Researcher: The target is the C2 B9-type domain of Xenopus laevis B9 domain-containing protein 1.

Target sequence: FLLNVSGQIESAEFPEFDDLYCKYSFVYGHDWAPTSGIEEGISQITSKSQGGKQTLVWNFPVEITFKSTNPYGWPQIVISVYGPDVFGNDVVRGYGAVHLPFTPGRHTRTIPMFVPESS

Starting binder: DENILDEDVDGMNPAETHALIERAIAAGKAGDDSSADVARLLARLPESGLLKATDYTVTVRFTTSLPPDGDDDDELIKRINLLYNN

A model of the two together, with the target as the first chain:
Amino acid sequence: FLLNVSGQIESAEFPEFDDLYCKYSFVYGHDWAPTSGIEEGISQITSKSQGGKQTLVWNFPVEITFKSTNPYGWPQIVISVYGPDVFGNDVVRGYGAVHLPFTPGRHTRTIPMFVPESS
Amino acid sequence: DENILDEDVDGMNPAETHALIERAIAAGKAGDDSSADVARLLARLPESGLLKATDYTVTVRFTTSLPPDGDDDDELIKRINLLYNN
Repeated sequence: FLLNVSGQIESAEFPEFDDLYCKYSFVYGHDWAPTSGIEEGISQITSKSQGGKQTLVWNFPVEITFKSTNPYGWPQIVISVYGPDVFGNDVVRGYGAVHLPFTPGRHTRTIPMFVPESS
Repeated sequence: DENILDEDVDGMNPAETHALIERAIAAGKAGDDSSADVARLLARLPESGLLKATDYTVTVRFTTSLPPDGDDDDELIKRINLLYNN
């Protein structure tokens, strides 16, 4: 069977940060293979609007098709969000991942983000 | 390193945690089944104190299709539910 996916990494909610970009990758099991599209990408940097919005908007396009004989190892999109620190260096601000939708149709997913911390 | 989800993560510093996550992504891009569950890895690490769950989110919008071939749709749906909705 084929899994065709098109859409976008629409937006992010990072209240404490501005000037962020994201990197995405697809991860998938060994019975899956991409047949067309783009397996990874890096968005433009986006900033909060001058109107006081807290939402960072990318609208960054994603398109990929997979083939498989086995639903095991269902593809995930992995998203890493980056932004500048106080020295101007890019550091990761969050990681998130979800499975691609299991059903045909239009889907919106709000992906929670996690950040490494000193324990 | 066959199953990243089972690695001992005690005592990792932030740089080691970043390296573990990047290694999981790289293995998943190579089609390693253990790293194909990056979402499960990210959910596990906060309990060990290596990740902080945040209020931050990313919203994605996808349109998906499984092109119709007719014969195997019901079995595919059953297998998906067994693997991911249990």

Modeller: All structures and binding effects here are computed rather than measured.

Researcher: What does the binder replacement T64S do?

Modeller: It is predicted to strengthen binding, so it enters the parent sequence, on which the next round builds. In the binder's second strand, serine keeps threonine's hydrogen bonds to the backbone of target T103 and G105 and still rests against target P101. Contact with target V5 goes with the methyl group, so the contacts don't readily explain the gain.

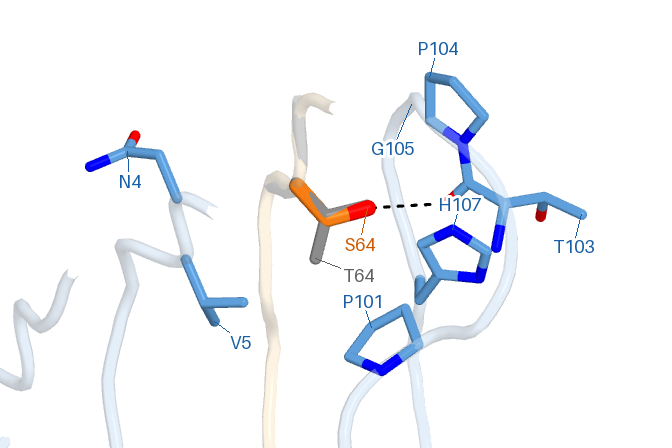
Binder T64S near target V5, P101, T103 and G105, with the old side chain gray, the new one orange and target residues blue. Here and below, any dashes link polar atoms that lie close in one sampled model; the text goes by what most predictions agree on, which may be fewer bonds.

Researcher: And D37N?

Modeller: The calculation disfavors it, and D37 stays. This loop aspartate hydrogen-bonds to target Q76, whereas asparagine only grazes target Q76 and H99. Losing that bond may be the cost in this background.

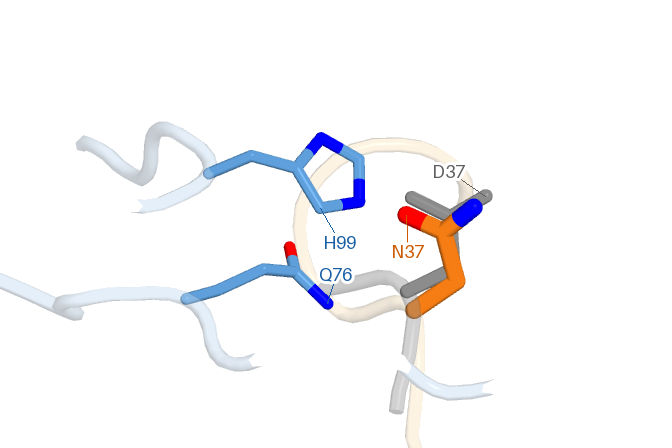
Binder D37N beside target Q76 and H99.

Researcher: What about A39K, T63E and P67V together?

Modeller: They are predicted to strengthen binding, and all join the parent sequence. Binder K39, in the second helix, keeps alanine's contacts with target Q76 and A97, while binder E63 keeps the strand's backbone pairing with target S6. Binder P67 only leaned against target L2, but valine forms a backbone hydrogen bond with it. Valine has the amide hydrogen that proline lacks, so it plausibly extends the pairing, though no replacement is isolated here.

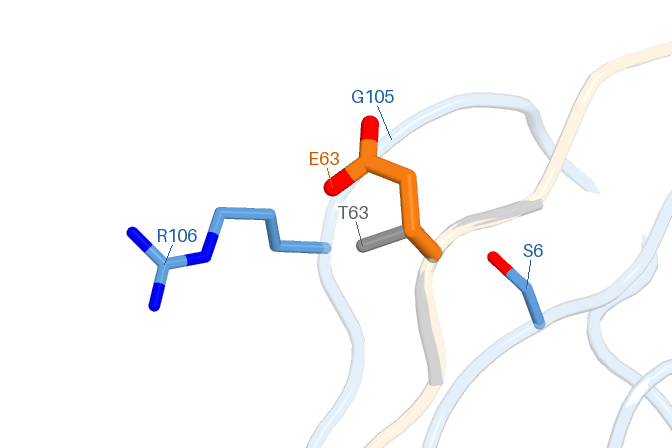
Binder T63E with target S6, G105 and R106.

Researcher: How does Y56N fare?

Modeller: Predicted binding is about unchanged, and Y56 remains. This loop tyrosine touches target F14, P15, E16, F17 and M113 and hydrogen-bonds to E16. Asparagine retains only the F14 and M113 contacts, including the backbone bond to M113. Why the loss costs so little is unclear.

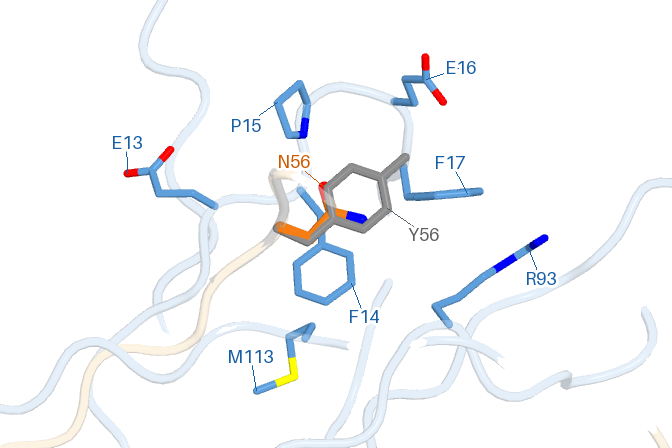
Binder Y56N among target F14, P15, E16, F17 and M113.

Researcher: What happens with P14A, A36S and T57S?

Modeller: The calculation is essentially indifferent, so none is kept. Binder position 14, in the first helix, loosens against target S118, as does loop position 36 against target Y28. Binder S57 keeps its backbone bond to target E13 but loses contact with target T110, which now hydrogen-bonds to binder T59. These changes may offset one another.

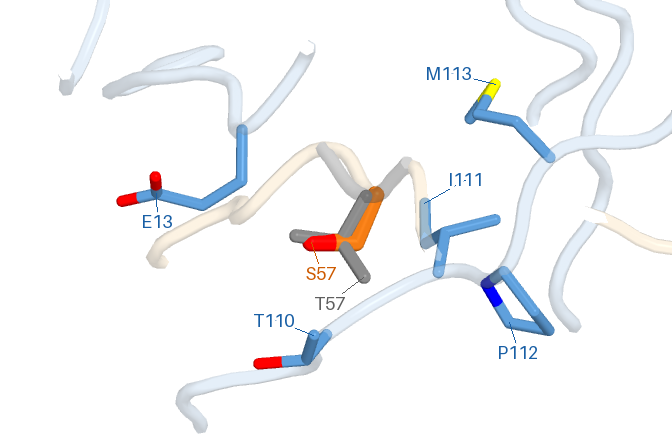
Binder T57S near target E13 and T110.

Researcher: And T59R?

Modeller: It makes little difference to predicted binding and is left out. Arginine preserves the strand's backbone bonds to target E10 and S11, adding a salt bridge to E10 and contact with target T108. Binder R61 already pairs with E10 in the starting design, so another positive charge may add little.

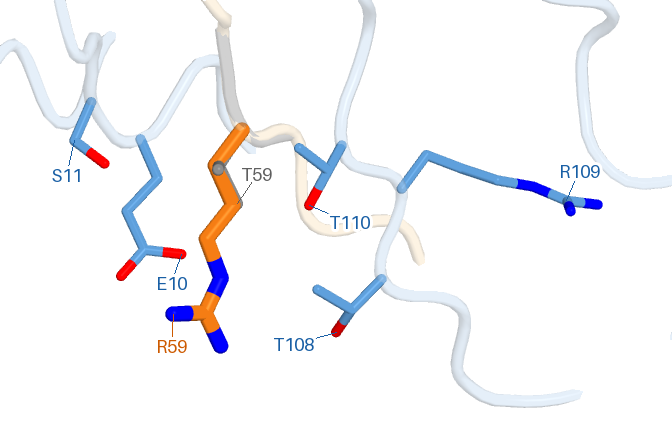
Binder T59R with target E10, S11 and T108.

Researcher: Suppose P14A and A36S come with F62L?

Modeller: That set is predicted to weaken binding, and the parent sequence stands. Binder positions 14 and 36 loosen as before. In the second strand, F62 reaches target V5, V62, I77 and P101, while the smaller leucine reaches only V5 and P101. Reduced hydrophobic contact could contribute in this combination, but F62L isn't tested alone.

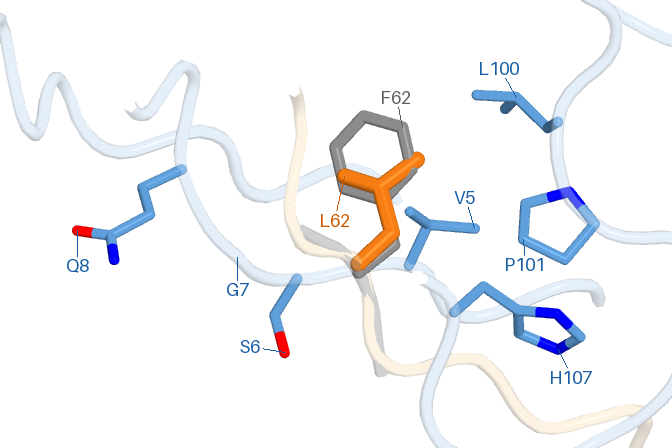
Binder F62L near target V5, P101 and H107.

Researcher: What about A36S, T57S, F62L and S64A?

Modeller: This round is disfavored by the calculation, so nothing carries forward. The first three replacements again reduce contact with target Y28, T110, V62 and I77. Alanine at binder position 64 also lacks the hydroxyl that bonded to the backbone of target T103. That is a plausible cost, though its share can't be separated.

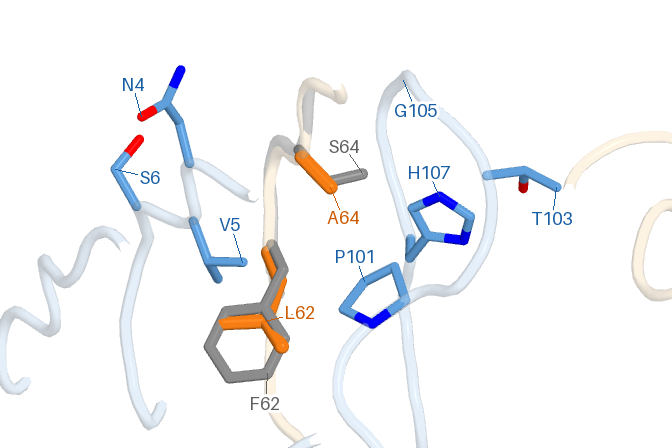
Binder F62L and S64A with target V5, P101, T103 and G105.

Researcher: What does I80V do?

Modeller: Predicted binding stays about level, and I80 is retained. From the binder's third helix, both side chains touch target P71 and W74, and valine exchanges target F1 for F102. This hydrophobic patch seems to accept either size.

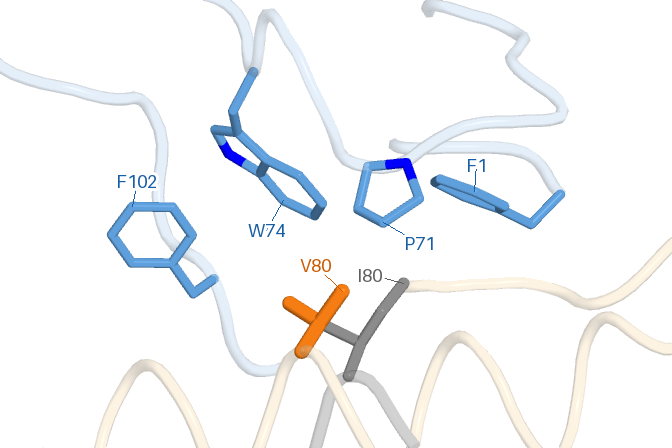
Binder I80V among target F1, P71, W74 and F102.

Researcher: And S35G, A36S, T57S and F62L?

Modeller: The calculation favors them, and all four enter the parent sequence. Binder S35 had no lasting contact, and glycine only brushes target V27, but neighboring binder S36 now stays against target Y28. Binder S57 and L62 shed the same contacts as earlier while keeping their backbone bonds. Glycine's flexibility may help the loop settle. However, this set differs from the disfavored four-replacement set both in adding G35 and in keeping S64, so glycine can't take sole credit.

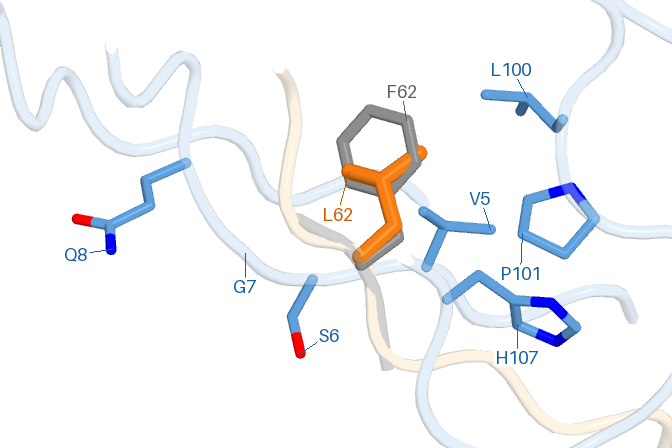
Binder F62L beside target V5, L100, P101 and H107.

Researcher: How about D37N, L50V and N81S?

Modeller: Together they are predicted to strengthen binding, giving a new parent sequence. This time binder N37 keeps the hydrogen bond to target Q76, perhaps because the adjoining loop has changed. Binder V50 preserves leucine's backbone bond to target E117, and position 81, in the third helix, remains at the fringe near target T103. Elsewhere, binder I25 gains contact with target Y95, and binder T54 with target M113. Which replacement matters is unresolved.

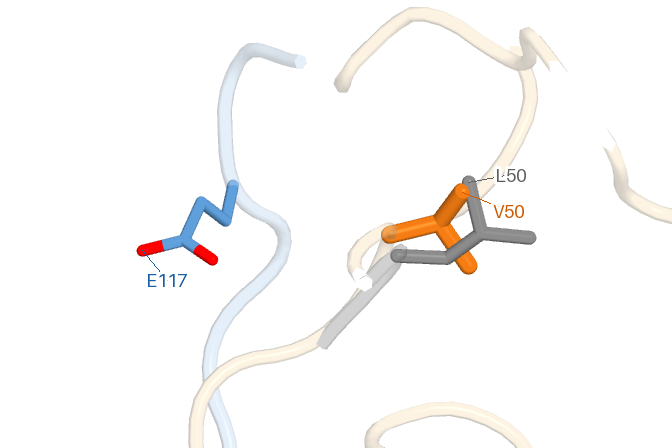
Binder L50V beside target E117.

Researcher: What comes of P14A, S48H and E75D?

Modeller: They are neither favored nor disfavored, and the parent sequence is unchanged. Binder A14 trades proline's packing against target E117 and S118 for contact with target P116 and a backbone bond to E117. The binder's helical positions 48 and 75 make no persistent target contact before or after, which fits the neutral result.

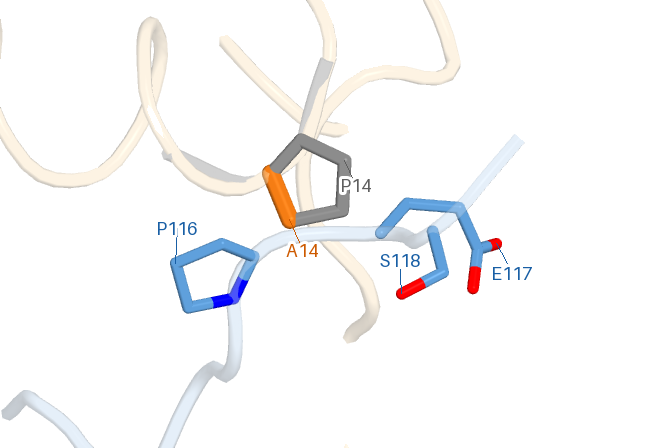
Binder P14A with target P116, E117 and S118.

Researcher: And A53Y, L62W and D73V?

Modeller: Weaker binding is predicted, so they are dropped. In the binder's first strand, Y53 touches target F114 as alanine did. Binder W62 keeps leucine's contacts and adds packing against target I77, V98, L100 and H107. In the third helix, V73 loses aspartate's contact with target F1 and the hydrogen bond to its backbone. That loss, or strain from the larger rings, may outweigh the extra packing.

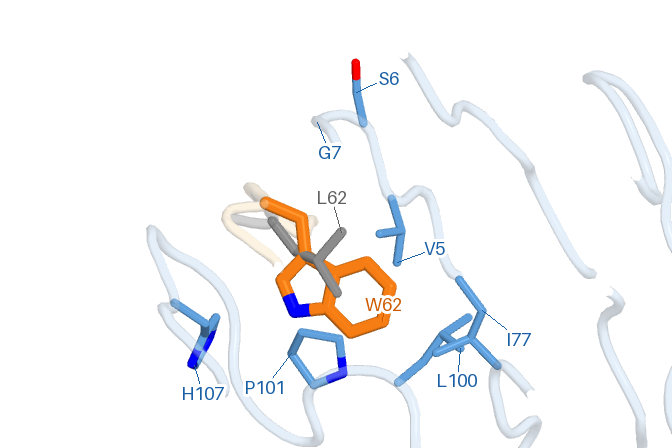
Binder L62W among target V5, I77, L100, P101 and H107.

Researcher: What about P14A, K52R and S57D?

Modeller: Computed binding hardly moves, and none is adopted. Binder A14 rests against target P116 instead of E117. In the strands, binder R52 adds a salt bridge to target E117, and binder D57 adds packing against target E13 and T110. Binder T59 loses its hydrogen bond to T110, so gains and losses may cancel.

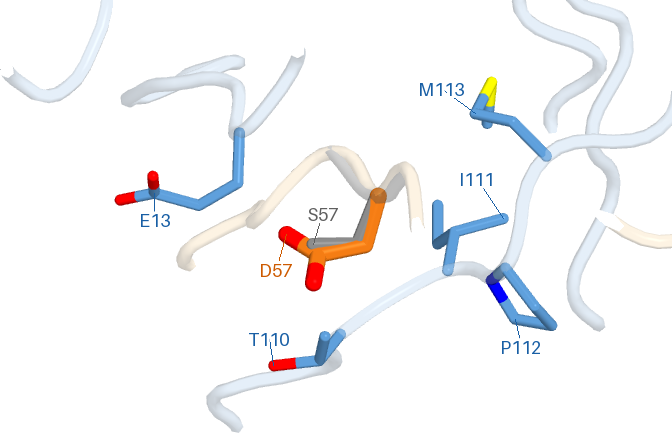
Binder S57D near target E13 and T110.

Researcher: Which design comes out best overall?

Modeller: The one carrying S35G, A36S, D37N, A39K, L50V, T57S, F62L, T63E, T64S, P67V and N81S. The calculation favors it over the start by a wide margin, and its interface is confidently predicted.

Final binder: DENILDEDVDGMNPAETHALIERAIAAGKAGDDSGSNVKRLLARLPESGVLKATDYSVTVRLESSLVPDGDDDDELIKRISLLYNN

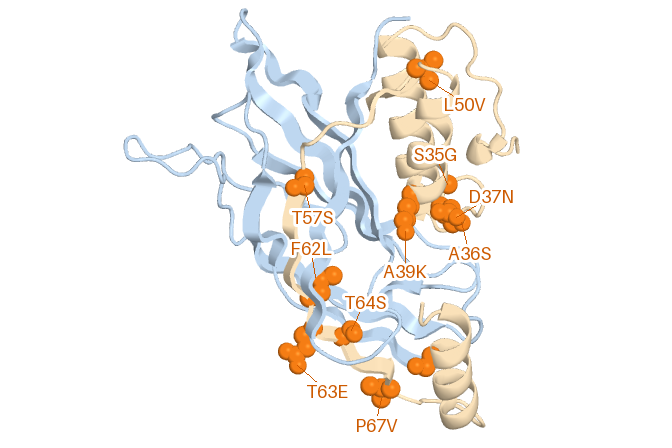
The whole final complex, with the target pale blue, the binder pale orange and side chains that differ from the start as orange spheres.

Researcher: What does this target want from a binder?

Modeller: The predictions favor extensive backbone pairing along binder positions 50 to 67, with valine rather than proline at 67 in the best design. Hydrophobic side chains accompany that pairing: binder L51 against target F114, V58 against target W58 and I79, V60 against target I9 and I111, L62 against target V5 and P101, and L66 against target F1, L3 and W74. At binder position 64 they favor serine, whose hydroxyl reaches the backbone of target T103.

The modelled helices add nonpolar surfaces, with binder I21, I25, V38 and L42 covering the region of target V78, Y95 and A97, and binder L76, I80 and Y84 surrounding target P71. The favored loop has small residues at 35 and 36 and a hydrogen-bonding partner for target Q76 at 37.

The predictions suggest avoiding loss of the polar bonds at binder positions 37, 64 and 73, although the evidence for the latter two comes from combined replacements. Extra salt bridges from 52 or 59 bring no evident gain, and the set with larger rings at 53 and 62 is disfavored. Judge each replacement in context, since D37N and F62L each appear in both favored and disfavored designs.